# Reshaping a minibinder against a HEAT repeat protein

The target is a HEAT repeat domain-containing protein from a Marinimicrobia bacterium, and the sequence used here may be just one domain of it.

Target sequence: MNLHPILESLSHGDKRMVQGVEEVIRILNKDNTLFPIIIEGITNDNELIAMRSADAIEKLTINNPEWLQPYKNTLIKLVNDVKQQEVRWHLCQFIPRLTLSLKERIELTEYFKFYLTDKSRIVVTFTMQALVDLAGNDSTMKSDVRPIIEKLMKVGSSAMQSRGRKLLLKLDS

Its binding site spans several helices and their connecting loops. The nonpolar target residues W89, I122, F126, A159 and M160 lie among basic ones (K15, R16, R121, R163, K166) and acidic ones (E47, E86). The binder is a helical protein of 68 residues.

Starting binder: GFEERVAKAKALHPKYKAKFDSGEMQPSEAMNIVMGVFGVDAGVAFKFVDLFFFGDYTAEQVVEELFS

Nothing here comes from a binding experiment, and every structure and outcome is a computed prediction. Each step alters the parent sequence, meaning the best design so far, and is judged against it.

## Helix 3 and its neighbours

What does G55R do to binding?

Prediction: Nothing. Binder G55, in the loop after helix 3, only grazes target R121, and arginine does the same. The long, charged side chain finds no new partner, and the parent sequence stays.

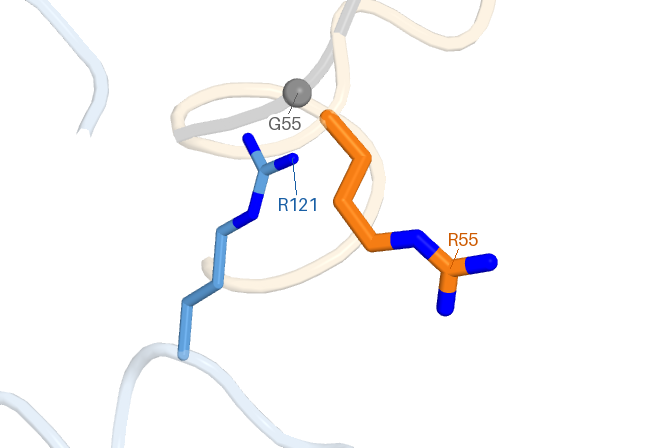
G55R beside target R121, with the old side chain in gray, the new one in orange and the target's residues in blue. Only one of the repeated predictions is pictured each time, with dashes for its possible hydrogen bonds; the text follows the consensus of the predictions, so the two can differ.

What's the verdict on F46I?

Prediction: Highly favourable, with much stronger binding expected. In helix 3, binder F46 lies against target Q85, W89, S120, I122 and V123. Isoleucine covers a smaller patch made of E86, W89 and I122.

Elsewhere, binder S22 gains a backbone hydrogen bond to target S162, Q26 meets target F126 and P27 meets target I122, while binder V40 and V44 leave target R16. The compact side chain probably lets the binder settle closer to the F126 side of the site. F46I is carried forward.

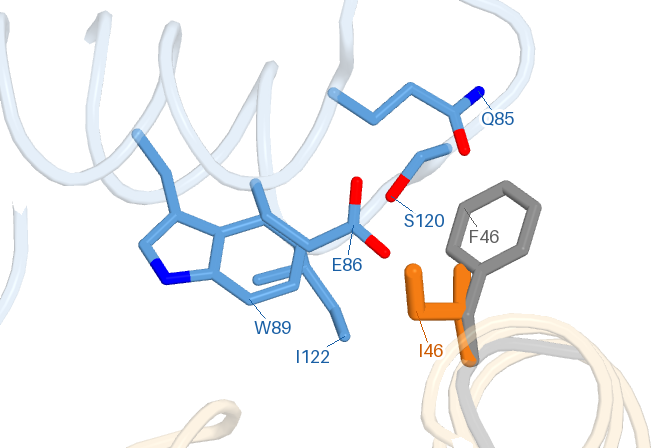
F46I with target Q85, E86, W89, S120 and I122, the old binder laid onto the new pose.

Does M31L+V40A help or hurt?

Prediction: Hurts. Binder M31 in helix 2 rests on target W89, and leucine keeps that contact while adding I122. Binder V40, in a loop, brushes target K15 and R16, whereas alanine makes no steady contact. Branched leucine may fit less well than flexible methionine, or the loop may miss valine's bulk. The two effects cannot be separated, and neither change is kept.

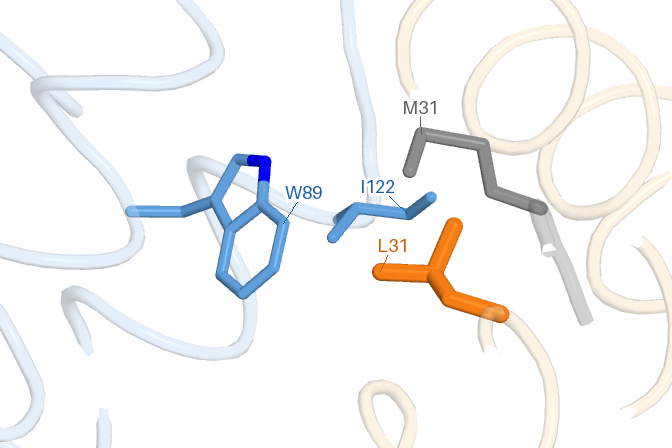
M31L with target W89 and I122.

## Position 54 and the patch around target A159

How does F54Y stack up against the parent sequence on binding?

Prediction: Far behind it. Binder F54, at the end of helix 3, nestles against target R121, I122, A159 and M160. Tyrosine loses M160, picks up T125 and makes a backbone hydrogen bond with S157.

Farther away, binder F20 and M25 lose their backbone hydrogen bonds to target R163, and S22 loses its bond to S162. Making room for the hydroxyl in this largely nonpolar spot seems to disturb the rest of the interface.

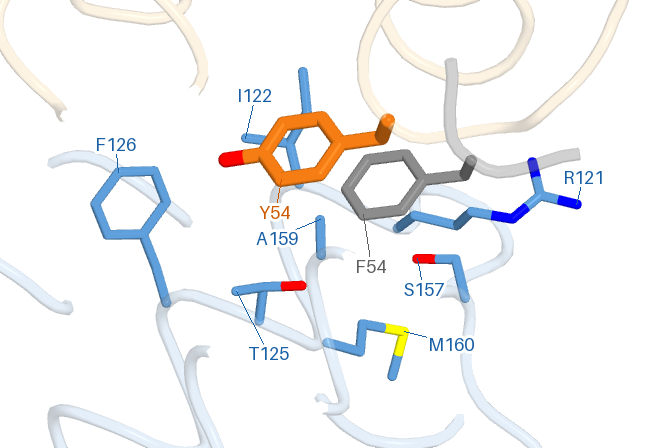
F54Y among target R121, I122, T125, F126, S157, A159 and M160.

What is the binding consequence of F54L?

Prediction: Decline, and a steep one. The model cannot place this binder on the target with confidence, so there are no new contacts to read. Leucine is nonpolar but smaller and not flat, which suggests that greasiness alone cannot replace the ring against target I122 and M160.

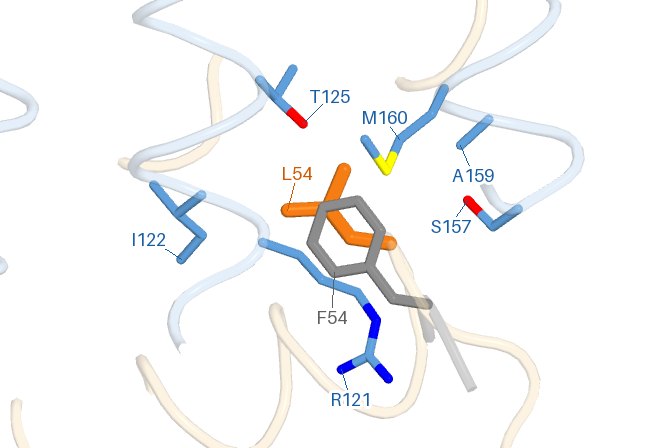
F54L with target R121, I122, T125, S157, A159 and M160.

And the verdict on F54H?

Prediction: Strongly unfavourable, with much weaker binding expected. Again no reliable bound arrangement emerges. Histidine offers a flat ring, but a smaller and more polar one. Taken together, the substitutions suggest that this patch needs both the shape and the nonpolar character of phenylalanine, so F54 stays.

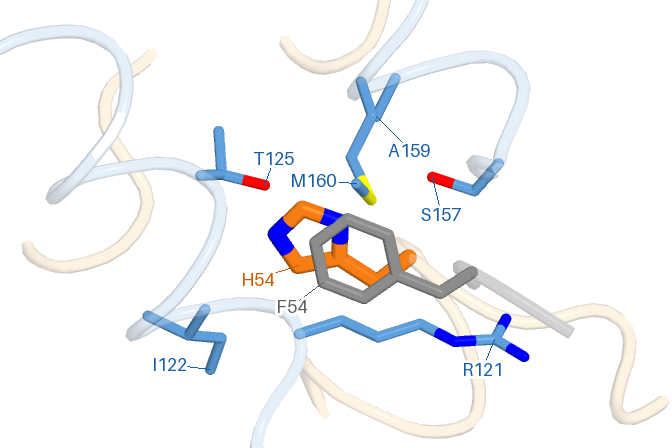
F54H with target R121, I122, T125, S157, A159 and M160.

## The approach to target F126 and R163

Does M25L help or hurt?

Prediction: Hurts. Binder M25, in the loop before helix 2, makes a backbone hydrogen bond with target R163, which leucine barely reaches. Binder Q26 and S28 also come off target F126, and new contacts from D50 and F54 do not make up the difference. Methionine may matter by holding the loop in shape. The change is dropped.

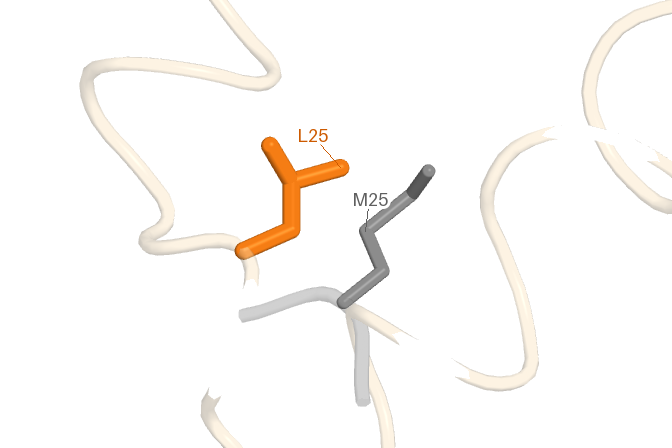
M25L, with no target residue close enough to be drawn.

Where does P27I stand against the parent sequence?

Prediction: Well behind it, by a large margin. Binder P27 starts helix 2 and fits against target I122, T125, F126 and R163. Isoleucine retains only I122 and F126, and the binder's neighbouring Q26 and S28 lose F126. Proline's compact ring and restricted backbone probably position this whole stretch, so it stays.

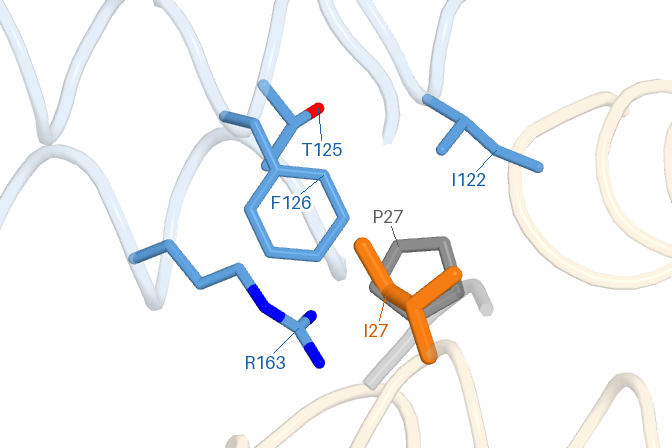
P27I with target I122, T125, F126 and R163.

## The start of helix 3

What comes of A42S+G43R?

Prediction: Improvement. Binder A42 lies against target E86, and serine keeps that packing while adding a hydrogen bond. Binder G43 only skims E86, but arginine reaches target E47 and forms a salt bridge. Binder I46 gives up its contact with target I122.

A hydroxyl and a positive charge both suit this acidic edge, though neither change can be credited alone. Both enter the parent sequence.

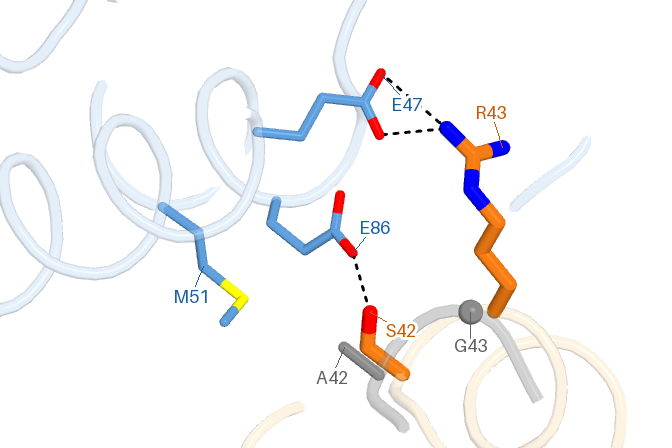
A42S+G43R with target E47, M51 and E86.

What's the verdict on D41S?

Prediction: Favourable, with stronger binding expected. In the parent sequence, binder D41 sits in the loop before helix 3 without a steady target contact. Serine only just touches target K15, too little to explain the gain. Removing a negative charge next to the residues that face target E47 and E86 might contribute. D41S is carried forward.

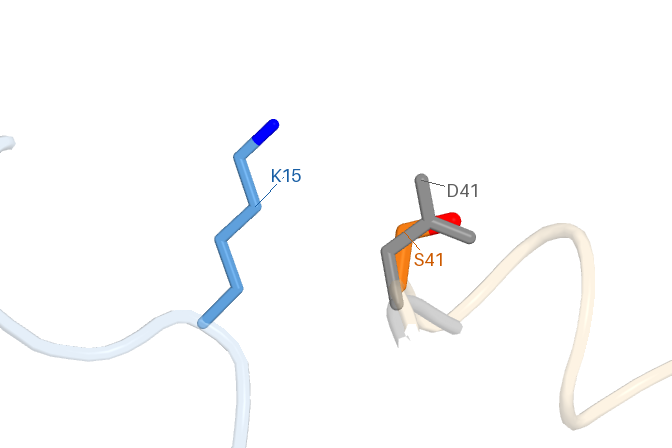
D41S beside target K15.

## Position 46 and the surface around target W89

Does I46F+T58S help or hurt?

Prediction: Hurts. Binder I46 now contacts target E86 and W89, and phenylalanine adds Q85 and I122. Binder position 58, in a loop, has no steady target contact as either threonine or serine.

Although some new contacts form elsewhere, binder S22 loses its backbone hydrogen bond to target S162, Q26 leaves F126 and P27 leaves T125. The ring is the likelier cause, but this pair alone cannot show that. Neither change is kept.

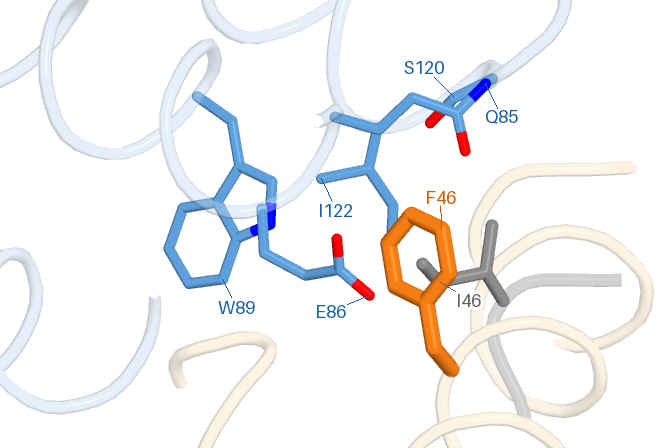
I46F with target Q85, E86, W89, S120 and I122.

How does I46F by itself compare with the parent sequence?

Prediction: Far behind it. The ring spreads over target Q85, E86, W89, S120 and I122. Binder R43 gains a salt bridge to target E86, and D50 a hydrogen bond to S120. Yet binder S22, Q26 and P27 suffer the same losses as in the previous step.

A better-connected residue can evidently come at the expense of the wider fit, so isoleucine stays. The contacts do not explain why the drop is smaller with T58S present.

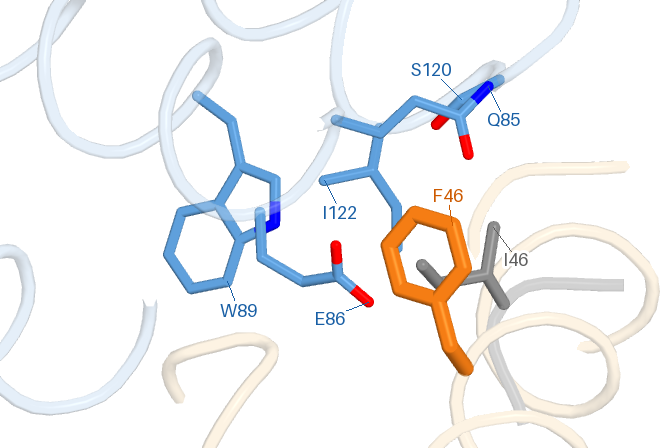
I46F with target Q85, E86, W89, S120 and I122.

What verdict describes the effect of Q26D+I46F on binding?

Prediction: Decline, and a large one. Binder Q26 leans on target F126 from its loop, while the shorter, charged aspartate merely brushes R163. Phenylalanine at binder position 46 trades target E86 for Q85, S120, I122 and V123, keeping W89. Binder P27 loses target I122, and S28 loses W89.

Since I46F alone also fares far worse, aspartate's share is unclear, but it brings no rescue. Both changes are dropped.

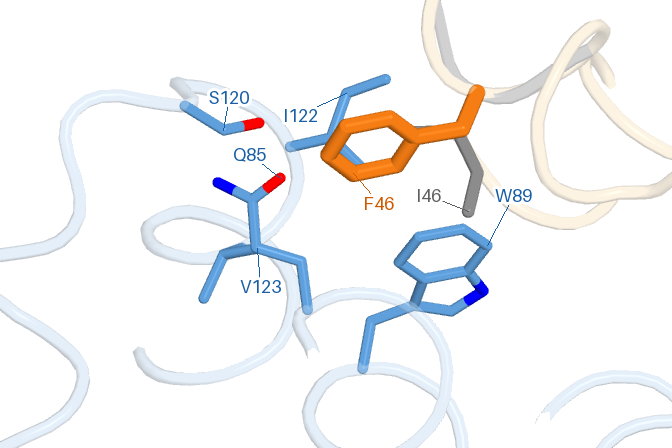
I46F with target Q85, W89, S120, I122 and V123, the old binder laid onto the new pose.

## From the loop by target R163 to the binder's ends

What's the verdict on G23E?

Prediction: Unfavourable, with weaker binding expected. Binder G23, in the loop after helix 1, hardly meets target R163. Glutamate packs against that arginine without forming a salt bridge, and the binder shifts on the target.

Binder S42 gains hydrogen bonds to target D14, but D21 and S22 lose their backbone bonds to S162, and Q26 slips off F126. Glycine probably allows a turn or a close approach that a larger residue disturbs, so it stays.

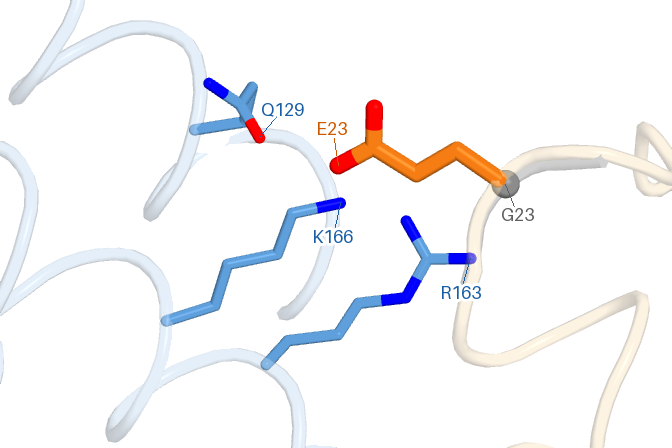
G23E with target Q129, R163 and K166, the old binder laid onto the new pose.

Does A30L help or hurt?

Prediction: Hurts. Binder position 30 in helix 2 makes no steady target contact with either side chain, so the contacts offer no explanation. Leucine may crowd the binder's own packing. The change is not kept.

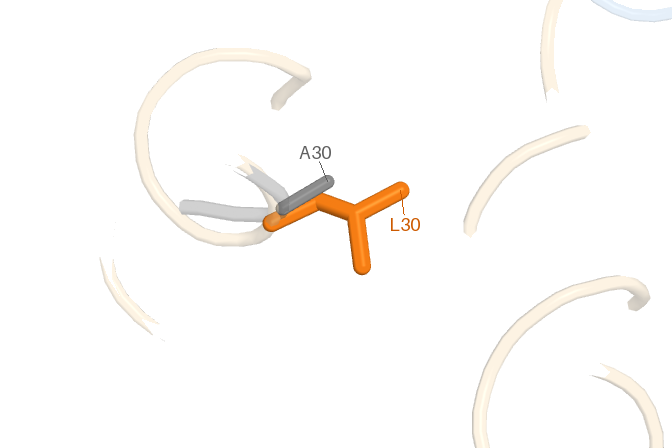
A30L, with no target residue near enough to be drawn.

How does Q61E stack up against the parent sequence?

Prediction: Roughly level. Binder position 61 is in helix 4, where neither glutamine nor glutamate engages the target. The added negative charge seems to matter little there, and the parent sequence stays.

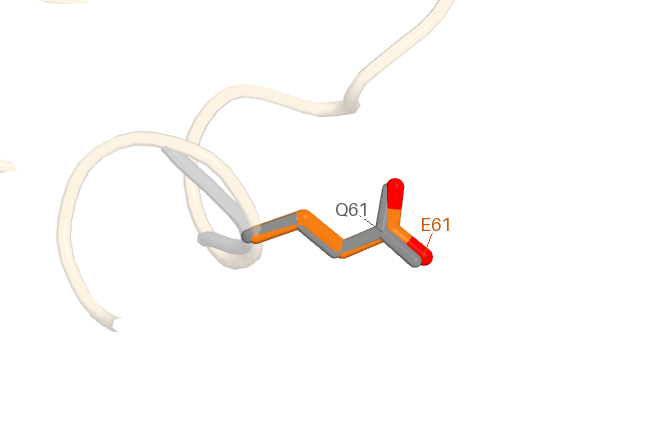
Q61E, with no target residue close enough to appear.

What effect does G1S have on binding?

Prediction: None. The binder's first residue has no steady target contact before or after the change, which fits the lack of a clear effect. Glycine stays.

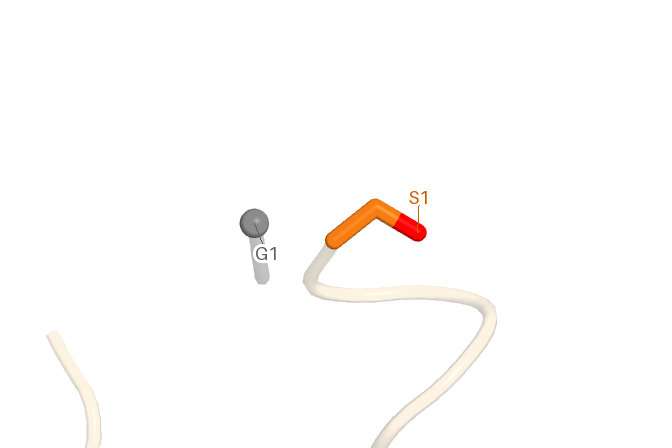
G1S, with no target residue close enough to be drawn.

## What this target wants

The best design carries D41S+A42S+G43R+F46I. It is predicted to bind far better than the starting binder, and its interface is modelled with confidence.

Final binder: GFEERVAKAKALHPKYKAKFDSGEMQPSEAMNIVMGVFGVSSRVAIKFVDLFFFGDYTAEQVVEELFS

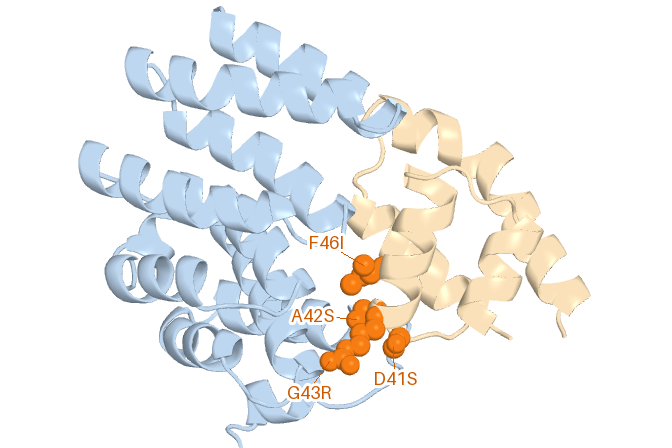
The whole final complex, with the target in pale blue, the binder in pale orange and the side chains that differ from the start as orange spheres.

The predictions favor a closely fitted nonpolar centre. That means phenylalanine at binder position 54 against target R121, I122, A159 and M160, proline at 27 against I122, T125, F126 and R163, and compact isoleucine at 46 against E86 and W89. Binder Q26, S28 and M31 add packing across target F126 and W89.

Around that centre, the models favor complementary polar groups. Binder S42 and R43, tested together, pair with target E86 and E47, and serine is preferred to aspartate at 41. Binder D50 keeps its salt bridge to target R121. Binder D21 and S22 make backbone hydrogen bonds with target S162, and S22 also with K166, an arrangement apparently best served by leaving G23 and M25 in place.

The changes the predictions disfavor are phenylalanine at binder position 46, tyrosine, leucine or histidine at 54, isoleucine at 27, glutamate at 23, leucine at 25 or 30, and the pair M31L+V40A. Above all, they warn against gaining local contacts at the cost of the binder's hold on target F126, S162 and R163.